Nanobody design against a staphylococcal winged helix-turn-helix regulator

The target was a winged helix-turn-helix transcriptional regulator from Staphylococcus, possibly a single domain of the protein.

Target sequence: QLCNRTLKSKWVLDIIFQLKISSLSFMQLLENIDGINKRILSLTLKKLKNEDIIKLANTEDKKYYLSNYGDTIFLIICELGYWNKENF

Starting nanobody sequence: QVQLVESGGGSVQAGGSLRLSCAASGVTFDIYGTGWFRQAPGKQREFVAAIAWRSGNTYYADSVKGRFTITRDNAKNTMYLQMDSLKPEDTAVYYCNALRITRGGDITVYWGQGTQVTVSS

In silico complex, binder last:
Amino acid sequence: QLCNRTLKSKWVLDIIFQLKISSLSFMQLLENIDGINKRILSLTLKKLKNEDIIKLANTEDKKYYLSNYGDTIFLIICELGYWNKENF
Amino acid sequence: QVQLVESGGGSVQAGGSLRLSCAASGVTFDIYGTGWFRQAPGKQREFVAAIAWRSGNTYYADSVKGRFTITRDNAKNTMYLQMDSLKPEDTAVYYCNALRITRGGDITVYWGQGTQVTVSS
Repeated sequence: QLCNRTLKSKWVLDIIFQLKISSLSFMQLLENIDGINKRILSLTLKKLKNEDIIKLANTEDKKYYLSNYGDTIFLIICELGYWNKENF
Repeated sequence: QVQLVESGGGSVQAGGSLRLSCAASGVTFDIYGTGWFRQAPGKQREFVAAIAWRSGNTYYADSVKGRFTITRDNAKNTMYLQMDSLKPEDTAVYYCNALRITRGGDITVYWGQGTQVTVSS
């Protein structure tokens, strides 16, 4: 139905929001995002990494963080007011 | 769907300038951002610049700040990357992309085919 670059909005937005606050490990993201499971989180993080929206630190902690592009996407979403509508 | 066509690449001497264009066609009413990336041989693709379509706010990688300028022409659905003070290190294939956000909040990223920029010393 959608191209393979389409990302599911709820989980993508939740992840971007969490990573805008701080870098987080897989388990921290799993704990912080209500209702997500390991499989969905893993698939969503892989997609976001492939699109260069997030990066995985090459350190022992294995924390994800927003790339420069990811920060830009966050700001664009904020300018549209989309976060406010989704967070009702 | 959106199609993106880059143009304006070529060869210049160090210190020279080039202007890249990225024309968007198709269904564009829900495109909210566009950007430029580049990839040099043997390196990972890296972010260069982005512009938010509604606000016009611009964002740059540190390596290009002060030398590159991203702009847009809403009437033509086209964005531009003016590249000044070019260095051999800027040699890469430059790709534009577009960020679609649907009413349901789905995010889609579209990529262009790339245009070669070669800067000789």

The target site was mostly helical, taking in residues around V12, E51 and Y69 to L80, together with the strand T6 to K8. Numbering runs sequentially along each chain, without an antibody scheme. Every structure and outcome here was computed, and none was measured. The starting nanobody, which had no reliable predicted pose, was the first baseline, and all replacements were made in the nanobody.

Trial 1. A50F in CDR2, with G105F and I107V in CDR3, was inferior by the score. Neither version settled convincingly on the target, so no contacts could explain the difference.

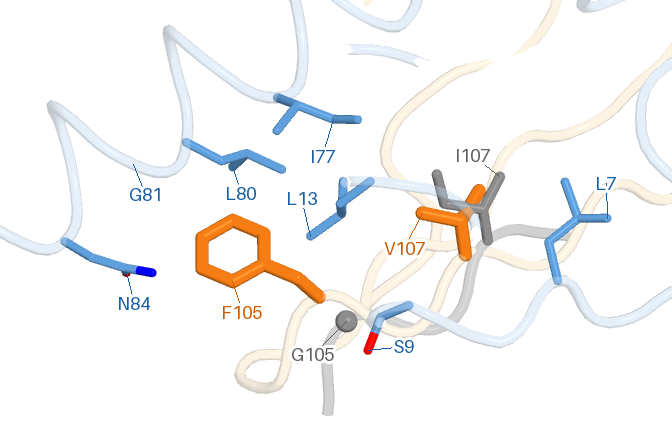
G105F and I107V near target L7, S9 and L13, with old side chains gray, new ones orange and target residues blue. The close-ups each come from a single predicted structure, whose polar contacts are dashed; the text goes by what most predictions agree on, which may be fewer bonds.

Trial 2. The CDR3 replacements I107F and V109I were superior by the score and became the baseline. A credible pose emerged, in which F107 formed a backbone-to-backbone hydrogen bond with target L7 and packed against L7, S9, V12 and I73. I109 lay against target E51, I53 and Y69. The larger hydrophobic side chains probably anchored the loop, though their contributions were not separated.

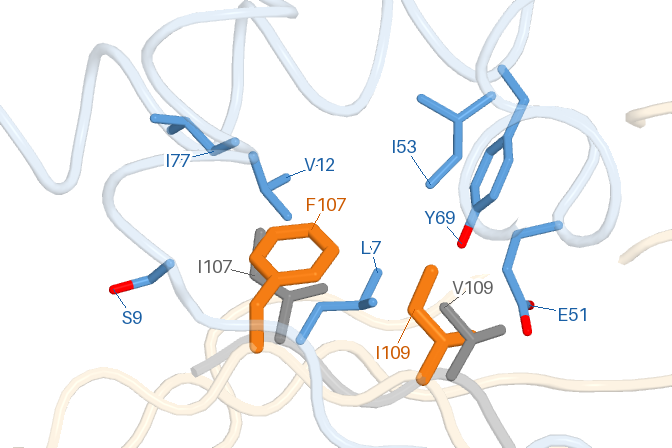
I107F and V109I with target L7, S9, V12, E51, I53 and Y69.

Trial 3. S55A in CDR2 plus Y110D in CDR3 proved inferior by the score. S55 had hydrogen-bonded to target E79, which an alanine side chain cannot do, and Y110 had rested against target N4. The pose became uncertain, and either change could have been responsible.

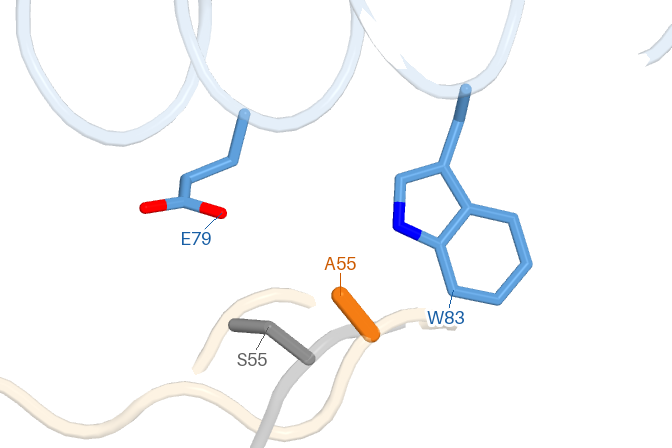
S55A beside target E79 and W83.

Trial 4. G33R in CDR1 was far inferior by the score. The glycine had only grazed target I76, and with arginine no dependable pose remained. A long, charged side chain probably could not fit against this hydrophobic surface.

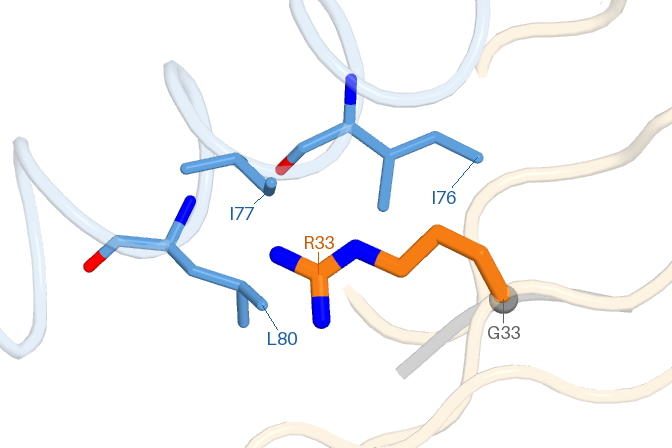
G33R laid onto the baseline pose, near target I76, I77 and L80.

Trial 5. Together, the CDR2 replacements A52W, R54K and N57K were far inferior by the score. A52 had lightly touched target I76 and E79, R54 had brushed L80 and W83, and N57 had hydrogen-bonded to E79. The variant had no clear placement, perhaps because tryptophan crowded the helix or lysine could not reproduce the asparagine's bond.

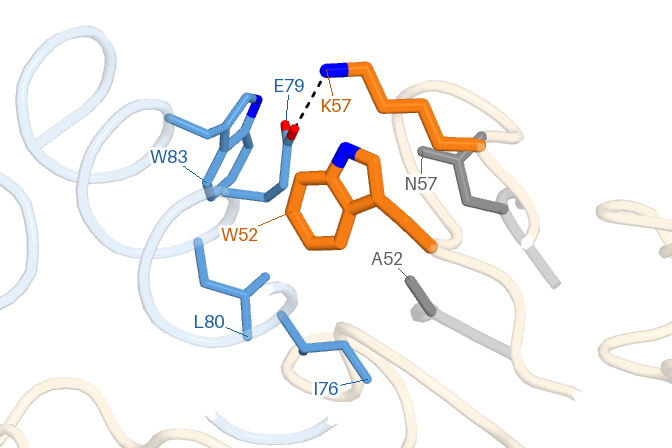
A52W and N57K with target I76, E79, L80 and W83.

Trial 6. Y32R in CDR1 was superior by the score and was carried forward. Both side chains packed against target L80, arginine presumably using its aliphatic stem. Elsewhere, L99 gained contact with target I73 and F107 with I53, while framework F47 lost target T72. The benefit may have come from this reseating.

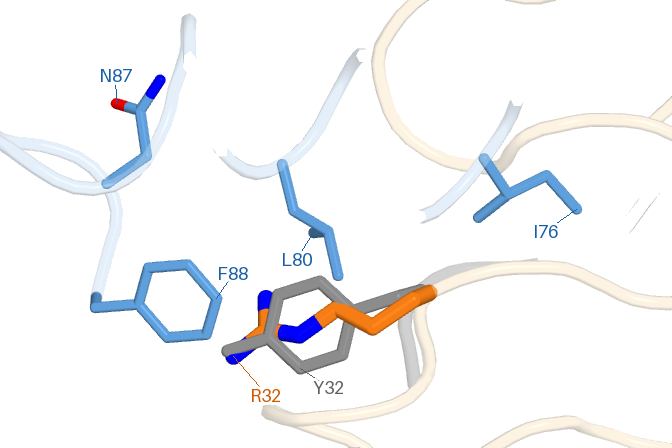
Y32R with target I76, L80, N87 and F88.

Trial 7. F29S in CDR1 was about level by the score, and the baseline stood. Neither residue made lasting contact with the target. F107 stopped packing against target L7, at no evident cost.

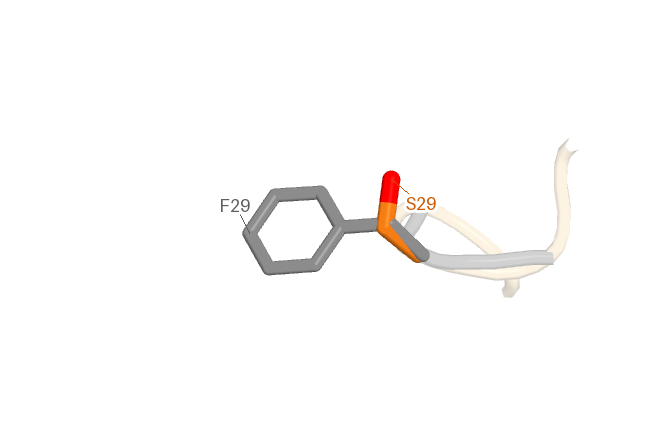
F29S with the old binder laid onto the new pose and no target residue close enough to draw.

Trial 8. The score rated D30H in CDR1, with F107Y and Y110R in CDR3, inferior. Position 30 stayed off the interface, and position 110 lost target N4. Y107 kept target V12 and I53, reached K47 and hydrogen-bonded to E51, but gave up S9, I73 and both the packing and backbone bond with L7. Framework W111 lost its own bond to E51, while F47 gained target N68. The added hydroxyl may have drawn the ring toward polar partners, though it was not tested alone.

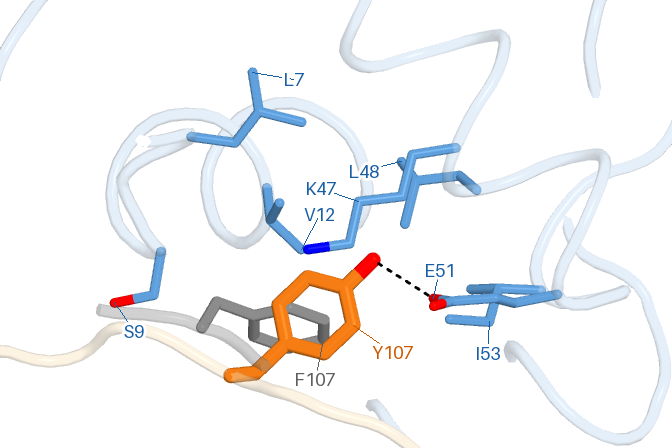
F107Y among target L7, V12, K47, E51 and I53.

Trial 9. I109E in CDR3 came out far inferior by the score. Isoleucine had packed against target E51 and Y69, whereas the glutamate variant had no trustworthy pose. Lost hydrophobic packing and repulsion from E51 were likely causes.

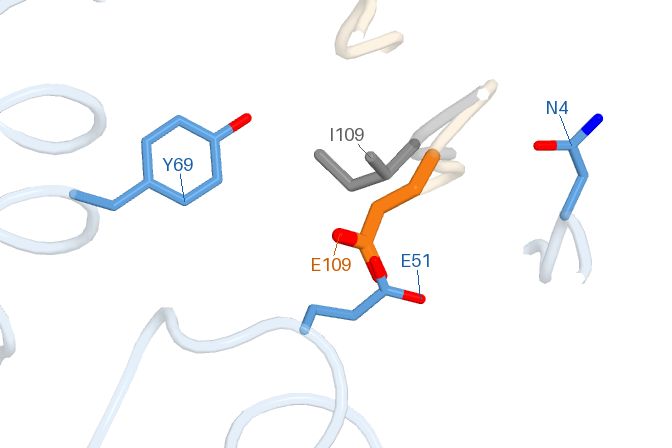
I109E laid onto the baseline pose, near target N4, E51 and Y69.

Trial 10. G33I in CDR1 was inferior by the score. Isoleucine turned a glancing contact with target I76 into packing against I73 and I76. However, F107 shifted from target I53 and I73 to L13 and I77, and D106 lost target T6. Extra bulk at position 33 apparently improved local packing at the expense of CDR3.

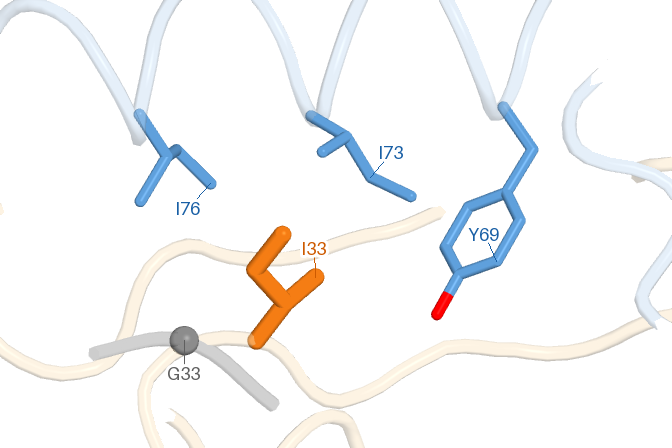
G33I with target Y69, I73 and I76.

Trial 11. By the score, Y59I in CDR2 was far inferior. Tyrosine had packed against target T72 and L75 while hydrogen-bonding to E79. Isoleucine has neither the ring's reach nor its hydroxyl, which plausibly explained why the pose was no longer reliable.

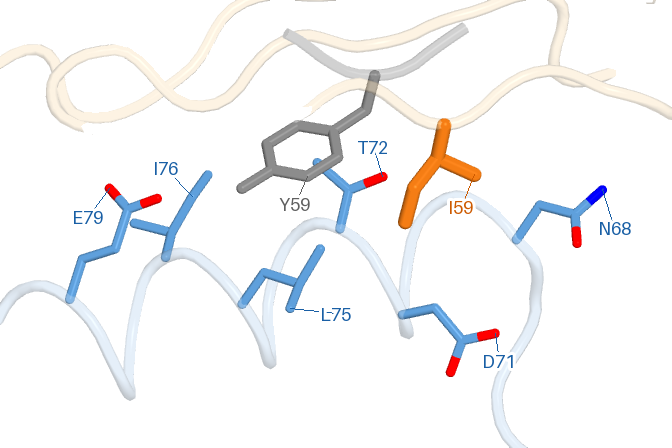
Y59I facing target T72, L75 and E79.

Trial 12. Y59G in CDR2, combined with F107Y and Y110L in CDR3, was far inferior by the score. No convincing pose survived. Glycine removed the side chain that had engaged target T72, L75 and E79, but the other replacements also altered contact residues, so the cause could not be isolated.

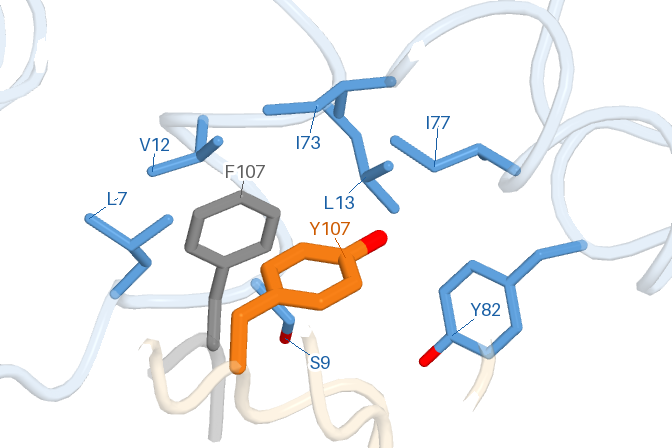
F107Y with target L7, S9, V12, L13 and I73.

Trial 13. T34M in CDR1 was superior by the score and joined the baseline. Neither residue touched the target consistently, so the contacts did not explain the gain. Methionine may have supported the loop from within the nanobody.

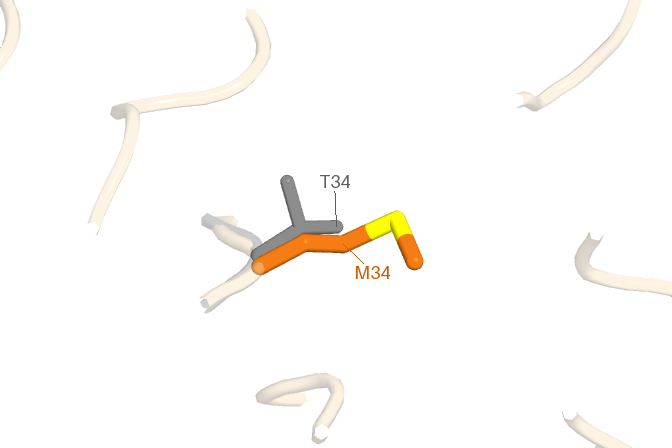
T34M, with no target residue close enough to draw.

Trial 14. Y59E in CDR2 with I101L in CDR3 was far inferior by the score. E59 only skimmed target T72, losing L75 and the bond to E79, whose charge would be expected to repel it. L101 packed against target L80, where isoleucine had lightly touched S9, I77 and L80, and A50 gained target T72. These gains did not rescue the variant, consistent with a need for tyrosine at position 59.

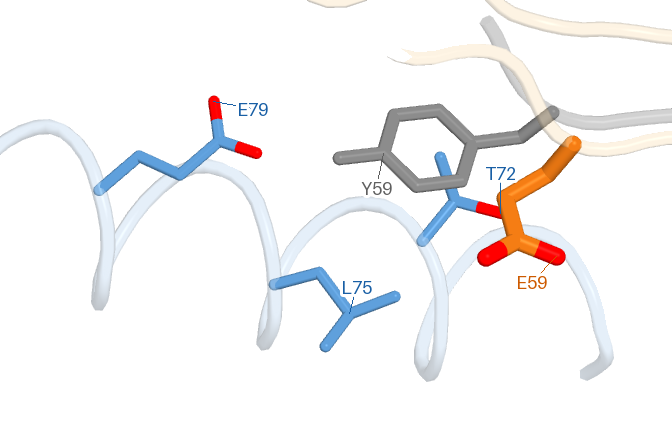
Y59E facing target T72, L75 and E79.

Trial 15. R32K and G33S in CDR1, with R54M in CDR2, were superior by the score, and all were retained. K32 preserved the contact with target L80, and S33 packed against I76, which glycine had merely grazed. Position 54 had no steady contact before or after. A52 and Y59 also gained target I76, and D106 formed a salt bridge with target K8. Serine may have filled a small gap without crowding, but the credit belonged to the set.

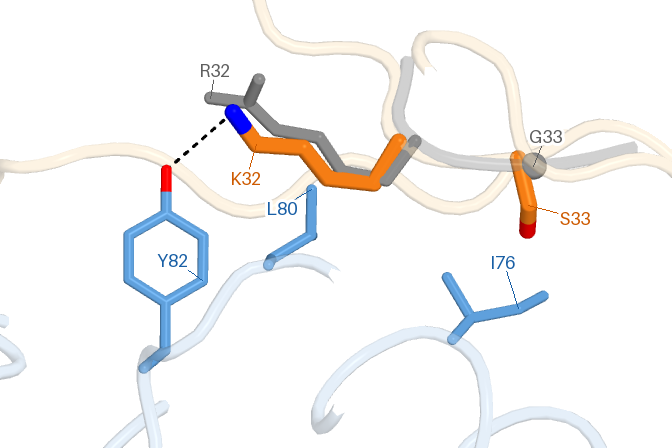
R32K and G33S with target I76, L80 and Y82.

Trial 16. F29E and S33G in CDR1, with F107I in CDR3, were far inferior by the score. Position 29 remained off the interface, and G33 again scarcely reached target I76. I107 kept the backbone bond to target L7 but lost packing against S9, V12 and I53. Nanobody R45, F47 and A52 lost target N50, T72 and I76, respectively, although L99 gained I76 and G104 bonded to S9. The smaller side chains at 33 and 107 probably loosened the fit.

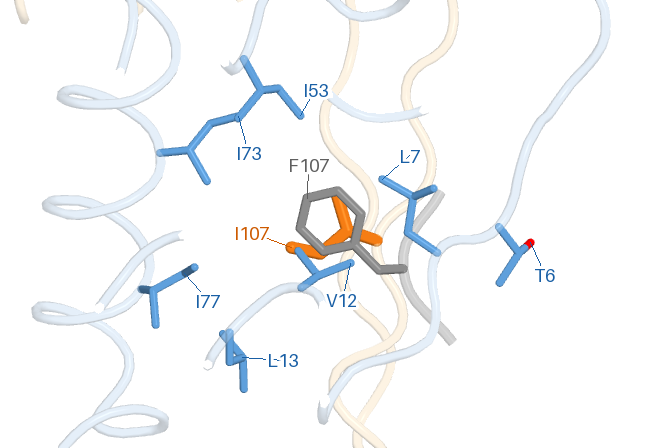
F107I among target L7, V12, I53 and I73.

The best design was that of trial 15, which differed from the start by Y32K, G33S, T34M, R54M, I107F and V109I. It was far superior to the start by the score, and its interface was predicted with moderate confidence.

Final nanobody sequence: QVQLVESGGGSVQAGGSLRLSCAASGVTFDIKSMGWFRQAPGKQREFVAAIAWMSGNTYYADSVKGRFTITRDNAKNTMYLQMDSLKPEDTAVYYCNALRITRGGDFTIYWGQGTQVTVSS

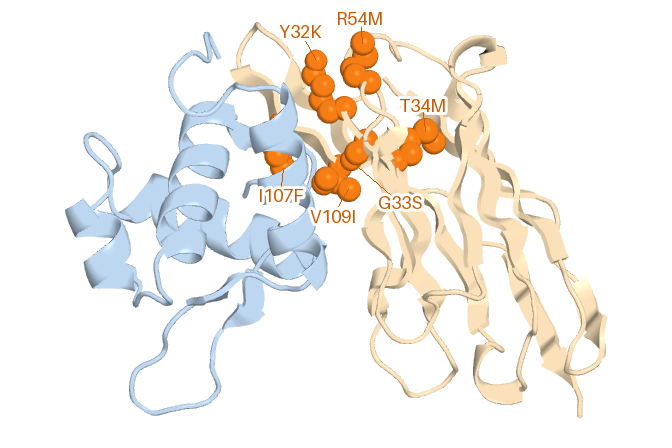
The final complex, with the target pale blue, the nanobody pale orange and side chains that differ from the start as orange spheres.

The predictions favored a binder that gripped both the target's strand and its Y69 to L80 helix. In CDR3, that meant phenylalanine at 107 against target S9, V12 and I53, and hydrophobic isoleucine at 109 against E51, I53 and Y69. Backbone bonds from G105 and F107 to target S9 and L7, and the salt bridge from D106 to target K8, completed this side.

Along the helix, the predictions favored tyrosine at 59 across target T72, L75 and I76, sharing hydrogen bonds to E79 with S55 and N57. They also favored a small residue at 33 beside target I76, lysine or arginine at 32 over L80, and methionine at 34 away from the interface. Framework F37 and F47 covered target Y69, while R45 and W111 bonded to N50 and E51, though none of these was varied.

The clearest things to avoid for predicted binding were bulk at 33, an acidic residue at 109 and loss of Y59. Replacing F107 or the other partners of target E79 also fared poorly, but only in combination with further changes.